# A minibinder against a Massilia Tle cognate immunity protein

Target sequence: MIPQADVIKAFNDPKARMDFADPSGMCSFSLSNGGSMTATVQKRPKASEAKAIYDSYKATTFAALKRNSSTPAIGQEAYFGMSAKDANPGEAGFISLQGDSLFVISYRANGKIDDNVAESVLTLGRIGSGKKDNAAQSYGECEWFTPAEVTTLLGKGKPTVQRLAANHCIASANPGGSALVGMTSKHGTKESLGNIMASSTKICTVVQLPQLGANAHASFACKAPANTAMSINFVKNGTHVMMIYTPPNRAAVESDIKALEVVTKRAFDRF

Starting binder sequence: MSYDEIFDDIVKNPLFNAIFAQILARIPPNPDEATVDELERELREYAGDDPELQREVDEIVRHLRALAEFLRERRARQ

Modelled complex:
């Protein structure tokens, strides 16, 4: 993965921002010029499969870019491409191959491409190719709720639970069913939760849940956007936790608080 | 910023945090510009003439458009 700090430096853009990352090894960035960039690690079961994908990128994706070249990164196969100056939107990309692993950058300009992007993309290509990527690792099992614990809330069948990131779990019933999302932040305070509750009270129906600590609350029936979900927010030991329940084919209502609170209280006791 | 840190940003914006559950429930597996446009319209209507709320909506919409692009790029790579 490429840290936001490296993107800021490579583009000389103090407002560059990582927008998303996911467990499959992809992250995305927004730049102040309106451009966007993704960086991806792909690990294949065999080196020959990774090589085949690398060769395919060169032959298709990068062949379509008018300005492309081999660019050996230190001891690796690597390739760079950039669209013609007049292409709109302009694009640039980098791919490297090492063993069974590929590292890919895709850049899309907001409008025509600035030639200076080439140095930025190549710099990040070298940085990313030299790093062990944590995003391709298993995050393990969810630490704050189990399939058994969420069965009553989610109903039919056997719910599946997946850990999507260190701070993100999802449980879902099959298909067209209900879902539960758990998300955490290490920067939670009673004051910050209080500010969130105040904002929630202006736009949603809010029920305080003092058994989950100061300013803990449930929110549902929000004025905007039109919605079906209920959330419970609490802070414990500096961790802000949001638990999000989406009932199947209906809006969440006040009576759903009891069921969501049971699961939430079990999670609360783990923080 | 890692995936772990994305939610930190959401909790810093009280409006975004307050409605995040509703936004997440509205996003299909393959969101498009129309999805974001509808969400933006609803949020802008709620914000009305309040310039602070309008600035908060600007930030929310920027994140939503980045999300839609991320998911589109992810599909293209699979």
């Amino acid at each position: 993965m490429i840290p936001q700090a490296d993107v800021i430096k490579a583009f000389n853009d103090p407002k560059a921002r990582m927008d998303f990352a996911d467990p499959s090894g992809m992250c995305s960035f927004s730049l102040s010029n309106g451009g966007s960039m993704t960086a991806t690690v792909q690990k294949r079961p065999k080196a020959s499969e990774a090589k085949a994908i690398y060769d395919s990128y060169k032959a298709t994706t990068f062949a379509a870019l008018k300005r492309n070249s081999s660019t050996p990164a230190i001891g690796q196969e690597a390739y760079f491409g950039m669209s013609a100056k007049d292409a709109n939107p302009g694009e640039a990309g980098f791919i490297s191959l090492q063993g069974d692993s590929l590292f890919v950058i895709s850049y899309r300009a907001n409008g025509k491409i600035d030639d200076n992007v080439a140095e930025s993309v190549l710099t990040l290509g070298r940085i990313g190719s030299g790093k062990k990527d944590n995003a391709a690792q298993s995050y393990g099992e969810c630490e704050w709720f189990t399939p058994a614990e969420v069965t009553t809330l989610l109903g039919k069948g056997k719910p599946t639970v997946q850990r999507l990131a260190a701070n993100h779990c999802i449980a879902s019933a099959n298909p067209g069913g209900s879902a539960l999302v758990g998300m955490t932040s290490k920067h939670g305070t009673k004051e910050s939760l209080g500010n969130i509750m105040a904002s929630s009270t202006k736009i949603c129906t809010v029920v305080q849940l003092p058994q989950l600590g100061a300013n803990a609350h449930a929110s549902f029936a929000c004025k905007a956007p039109a919605n079906t979900a209920m959330s419970i927010n609490f802070v414990k030991n500096g961790t802000h936790v949001m638990m999000i329940y989406t009932p199947p084919n209906r809006a969440a209502v006040e009576s759903d608080i009891k069921a969501l609170e049971v699961v939430t209280k079990r999670a609360f006791d783990r923080f | 910023m890692s995936y772990d840190e994305i939610f930190d940003d959401i909790v810093k914006n009280p409006l975004f945090n307050a409605i995040f559950a509703q936004i997440l429930a509205r996003i299909p597996p393959n969101p498009d510009e129309a999805t974001v446009d509808e969400l933006e319209r609803e949020l802008r209507e709620y914000a009305g003439d309040d310039p602070e709320l309008q600035r908060e909506v600007d930030e929310i919409v920027r994140h939503l458009r980045a999300l839609a692009e991320f998911l589109r790029e992810r599909r293209a790579r699979q």

The target is a Tle cognate immunity protein 4 C-terminal domain-containing protein from Massilia, possibly one domain of the full protein. The binder has 78 residues in four helices. All structures here are computed, and the effect of each mutation is judged from a prediction of the interface, not from an experiment.

The site has three parts. Binder helix 1 lies across a sheet surface formed by target M183, S185, H240 and M242, with H187 nearby. Helices 2 and 3 meet the target's helical stretch from N195 to I203 and its loop around P225. Helix 4 covers target F20, D22 and M26.

## The sheet surface and its flanks

Trial 1 makes the mutation D8F in binder helix 1, where the aspartate hydrogen-bonds to target S185 and H187 and rests against the histidine. The change is predicted to be severely damaging. The binder can no longer be placed with confidence, so no new contacts can be read. A phenyl ring cannot make either hydrogen bond, and its bulk probably suits this polar spot poorly.

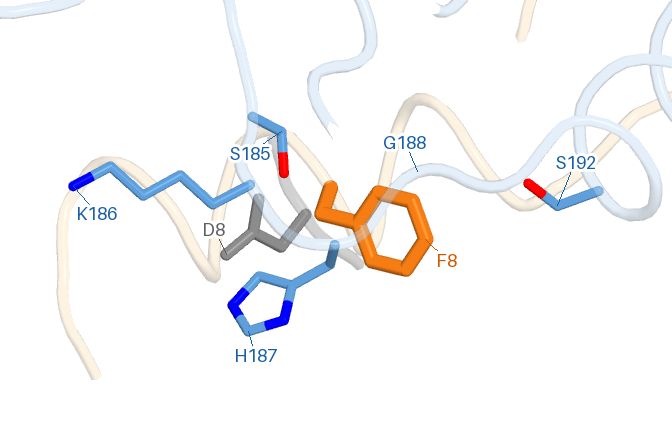
D8F beside target S185, H187 and S192, with the old side chain gray, the new one orange and target residues blue. The close-ups each come from a single predicted structure, whose polar contacts are dashed; only those that persist from model to model count as bonds in the text.

Trial 2 tests L15V in binder helix 2, at a leucine that only grazes target S199 and I203. It underperforms the starting design in silico. The valine has no consistent partner on the target, and neighboring contacts rearrange: binder A18 leaves target S200 and binder F20 leaves target M242, while binder Q22 and L24 gain contacts. Valine branches close to the backbone and favors helices less than leucine does, so it may alter how helix 2 sits.

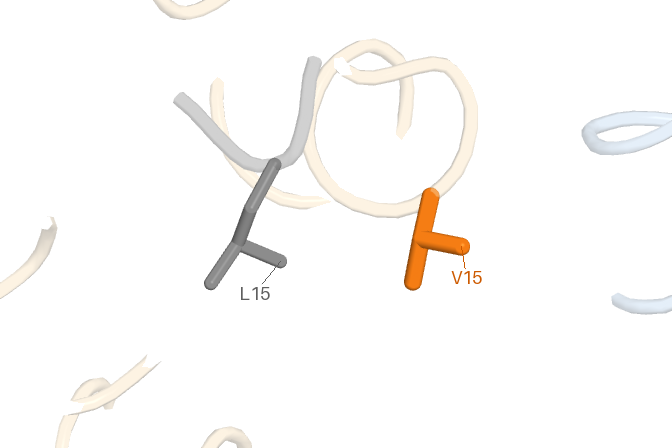
L15V, with the old binder overlaid on the new pose and no target residue near enough to draw.

Trial 3 combines D4E, I6V and F70N. In helix 1, binder D4 brushes target N167 and binder I6 sits against target D19 and F20. In helix 4, binder F70 spreads over target F20, D22, M26, C27 and S28. The variant comes out far behind in the prediction, with no reliable binding arrangement. Trading a broad aromatic contact for a small polar amide is a plausible cause, but the three mutations are not tested separately.

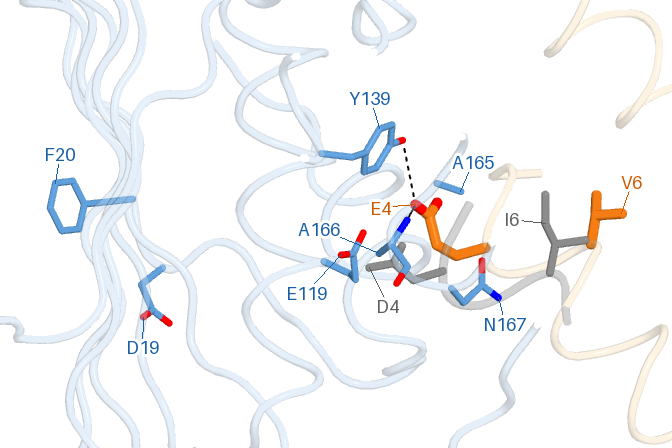
D4E and I6V near target D19, F20 and N167.

Trial 4 brings together F7I and D8L in helix 1 and E69K in helix 4. Binder F7 lies on target M183, T184, S185 and M242, binder D8 bonds to target S185 and H187, and binder E69 skims target S36 and R108. This set underperforms the starting design in silico. The isoleucine reaches only target M183 and S185, the leucine just grazes S185, and the lysine finds no lasting partner. Reduced coverage of the sheet may contribute, as may the loss of the aspartate's hydrogen bonds, which would agree with trial 1.

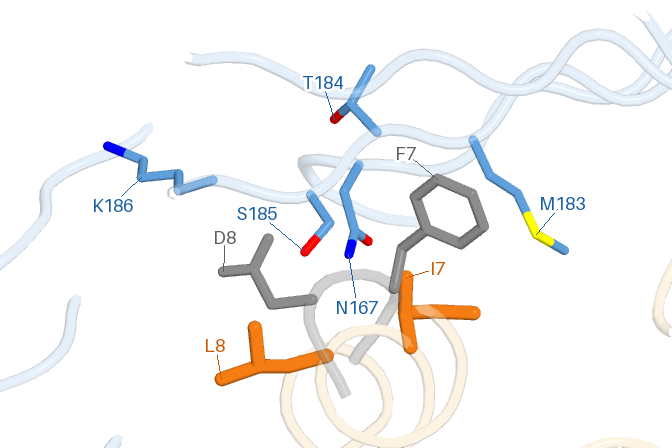
F7I and D8L near target M183, T184 and S185, with the old binder overlaid on the new pose.

## The P225 loop and the target's helical stretch

Trial 5 introduces S2G near the binder's N-terminus and E42Q and Y46M in helix 3. The serine lightly contacts target M18. The glutamate leans on target P225 and hydrogen-bonds to the backbone of A226, while the tyrosine covers target I203 and A224. Together the mutations are predicted to be damaging, and the starting design remains the best design so far. Binder G2 grazes target D19, binder Q42 keeps the proline contact without the hydrogen bond, and binder M46 keeps only target A224. Binder R26 also loses its bond to target A226. A looser hold on this loop could explain the result, although binder Q22 gains contacts there and no single mutation can be blamed.

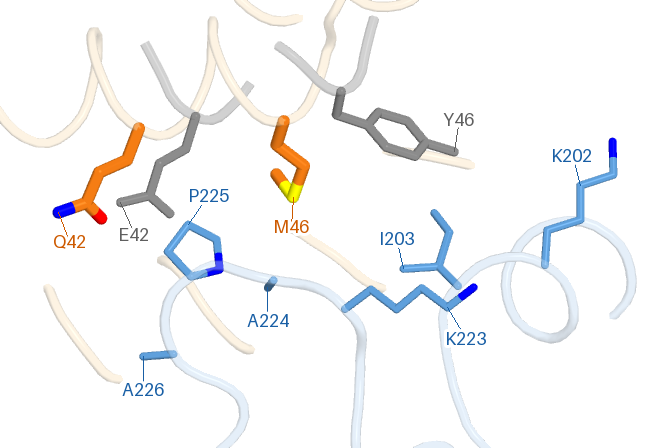
Y46M and E42Q beside target I203, A224, P225 and A226.

Trial 6 pairs V11M in helix 1 with P14D at the start of helix 2. The valine touches target S185 and H240, and the proline touches target N195 and I196. The pair comes out ahead in the prediction and is carried forward in the best design so far. Binder M11 lies against target H240 and M242, while binder D14 only brushes target S199. The longer, flexible methionine may fit the sheet better, and aspartate often suits the first turn of a helix. Either or both could be responsible.

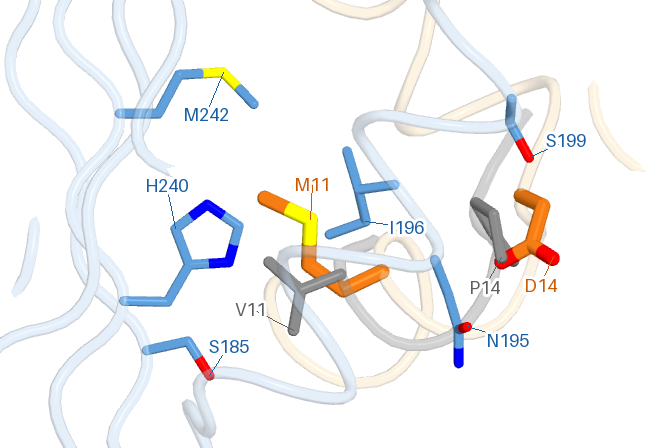
V11M and P14D among target N195, I196, S199, H240 and M242.

## Helices 1 and 2 and the binder's connecting loop

Trial 7 removes a hydroxyl from helix 1 with Y3F. In the best design so far, this tyrosine contacts target A21 and A165. The mutation is predicted to be tolerated, with essentially no change, and is not kept. The phenylalanine rests on target H168 instead, and the even result suggests that the hydroxyl adds little in this arrangement.

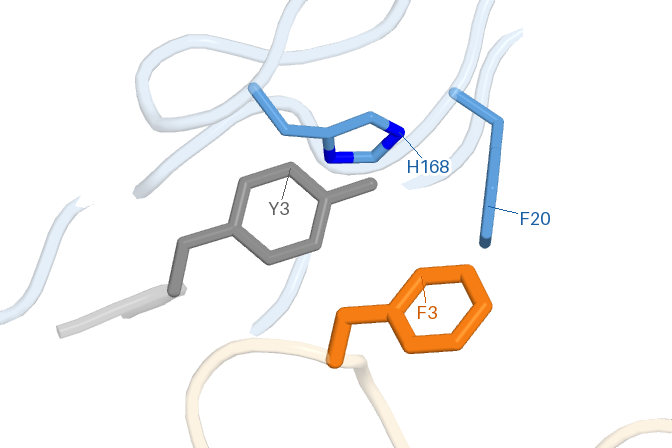
Y3F near target F20 and H168, with the old binder overlaid on the new pose.

Trial 8 tries Y3F together with A21P, replacing that same tyrosine and a helix 2 alanine that touches target I244. This variant falls behind the best design so far in the prediction. The binder settles differently, with its F3 on target F20 and its P21 on target S231 and I244, and binder D8 loses its bond to target S185. Because Y3F alone is neutral, the proline is the likelier cause. It lacks a backbone NH and tends to distort the middle of a helix.

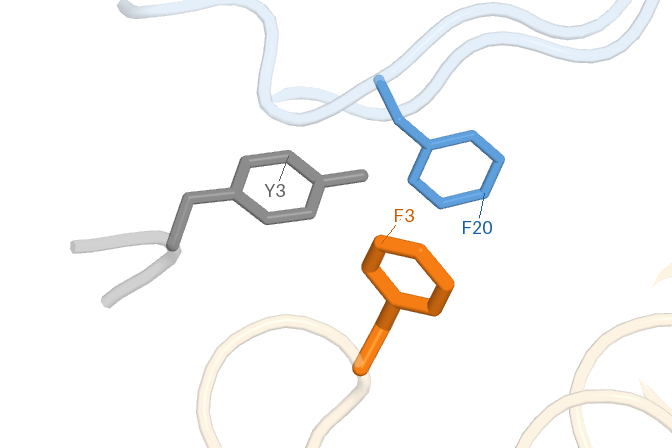
Y3F beside target F20, with the old binder overlaid on the new pose.

Trial 9 makes P29A in the binder loop after helix 2, where the proline has no regular contact with the target. The design comes out level in the prediction, and the mutation is set aside. The alanine does not engage the target either, which probably explains why the swap matters so little.

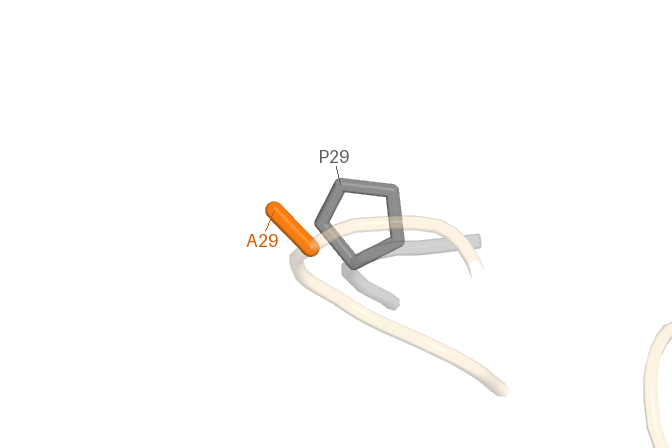
P29A, with no target residue close enough to be shown.

Trial 10 combines F7Y, P29A and R75N. Binder F7 lies on target M183, T184 and S185, whereas binder P29 in the loop and R75 in helix 4 have no consistent target partners. The combination outperforms the best design so far in silico, and all three mutations are carried forward. Binder Y7 sits against target S185, H187 and H240 and hydrogen-bonds to S192 and H240. Binder Y3 takes over the patch that F7 covered, while binder D8 gives up its bond to target S185. An aromatic ring with a polar tip seems well matched to these serines and histidines. P29A alone is neutral, so F7Y is a plausible source of the gain, but it is not separated from R75N.

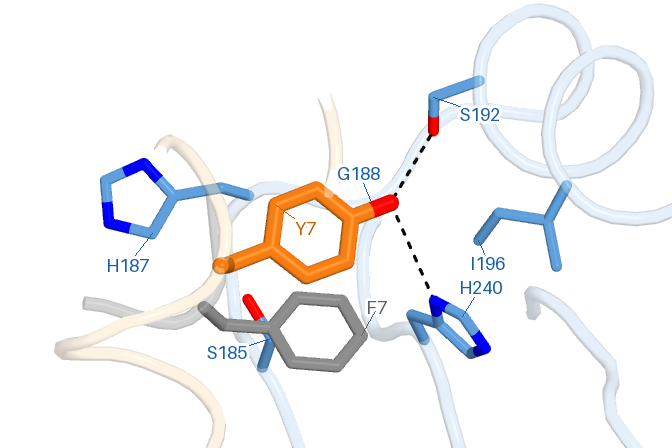
F7Y among target S185, H187, S192 and H240, with the old binder overlaid on the new pose.

Trial 11 lengthens a helix 2 side chain with N17Q, where the asparagine rests on target I196. The mutation is predicted to be advantageous and joins the best design so far. The glutamine keeps that contact, adds target S199 and hydrogen-bonds to the backbone of I196, although binder Y7 loses its bond to target H240. The extra methylene probably brings the amide within reach of the target backbone.

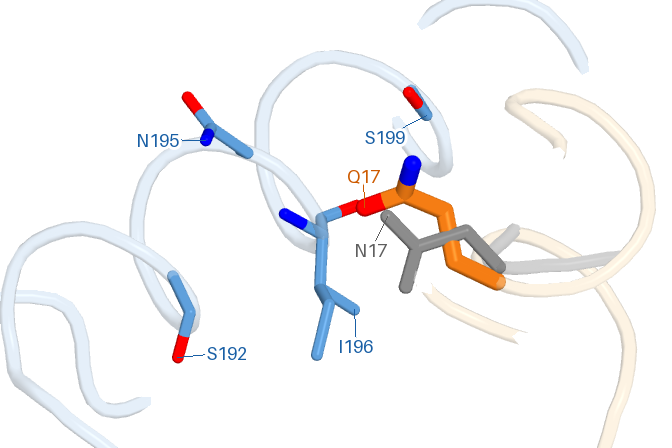
N17Q beside target N195, I196 and S199.

## The A226 backbone and the surfaces around I244 and D22

Trial 12 tests E42G in binder helix 3, where the glutamate contacts target P225 and bonds to the backbone of A226. It underperforms the best design so far by a wide margin in silico. Glycine keeps neither interaction, and the binder moves enough to alter contacts as far away as its N-terminus. Both the lost anchor and glycine's flexibility within a helix may contribute. The glutamine in trial 5 also lacks this hydrogen bond, consistent with a role for it.

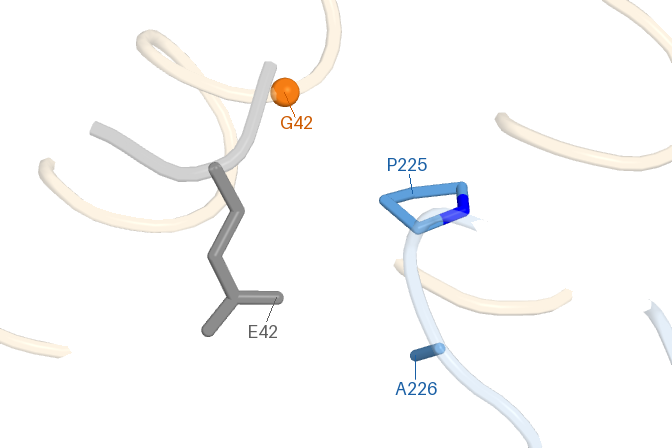
E42G next to target P225 and A226.

Trial 13 makes three mutations in binder helix 2: D14P, A21P and R26A. The aspartate brushes target S199, the alanine touches target I244, and the arginine hydrogen-bonds to the backbone of target A226. The prediction puts this variant far behind. In the altered pose, binder P14 meets target N195, binder P21 meets target S231, M242 and I244, and binder A26 has no stable contact. The set undoes part of trial 6, puts a proline inside the helix and removes a bond to the loop, and any of these could contribute.

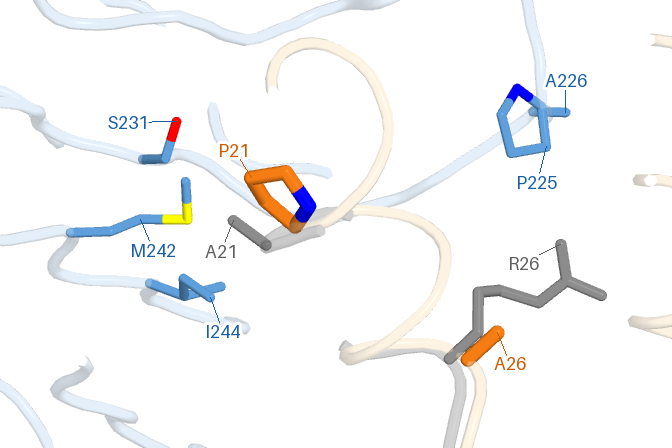
A21P and R26A near target P225, A226, S231, M242 and I244.

Trial 14 combines Y3F, A21P and R74L. Binder Y3 now covers target M183, T184, S185, H240 and M242, and binder A21 touches target I244. In helix 4, binder R74 lies against target D22 and M26 and forms a salt bridge with D22. The set is predicted to be highly damaging. The binder repositions, with its F3 on target F20, H168 and M183 and its P21 on target S231, M242 and I244. Binder L74 contacts target F20 and M26 but cannot pair with the aspartate. The proline and the missing salt bridge are both suspects, and Y3F may no longer be neutral now that the tyrosine has different partners.

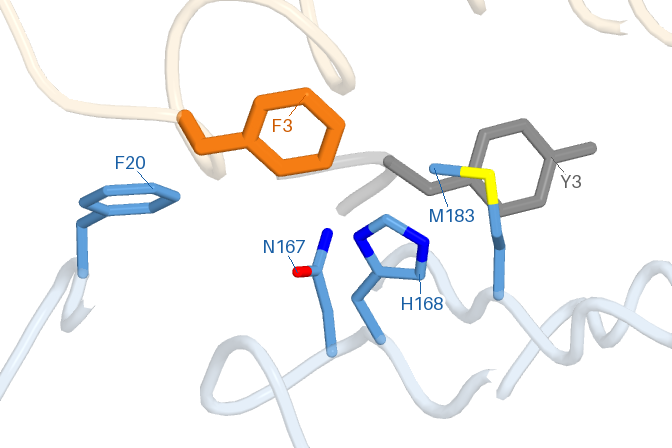
Y3F near target F20, H168 and M183, with the old binder overlaid on the new pose.

## The whole interface

The best design overall comes from trial 11 and carries F7Y, V11M, P14D, N17Q, P29A and R75N. It far outperforms the starting design in silico, and its interface is predicted with confidence.

Final binder sequence: MSYDEIYDDIMKNDLFQAIFAQILARIPANPDEATVDELERELREYAGDDPELQREVDEIVRHLRALAEFLRERNARQ

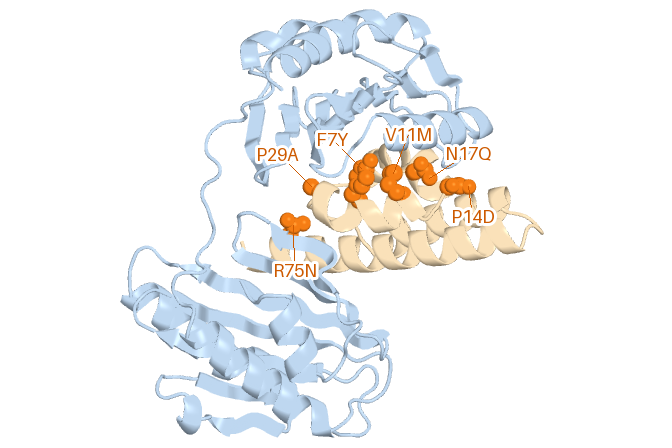
The final complex, with the target pale blue, the binder pale orange and the side chains that differ from the start shown as orange spheres.

On the sheet surface, the predictions favor aromatic residues at binder positions 3 and 7, with Y7 offering a hydroxyl to target S192. Methionine at 11 and aspartate at 14 are favored as a pair. Along the target's helical stretch, binder position 17 does better with a glutamine that reaches the I196 backbone, and position 15 does better with leucine than valine.

At the target's loop, the favored design surrounds P225 with nonpolar binder residues I19, I23, L39 and L43, places Y46 alongside, and uses R26 and E42 to bond to the backbone of target A226. On helix 4 it keeps the aromatic F70 over target F20 and M26 and the positive R74 opposite target D22, although the evidence for binder positions 26, 46, 70 and 74 comes only from combined mutations.

The predictions disfavor glycine at binder position 42, and every variant with proline at 21 or a hydrophobic replacement for D8 comes out behind. Binder position 29, away from the interface, accepts either proline or alanine.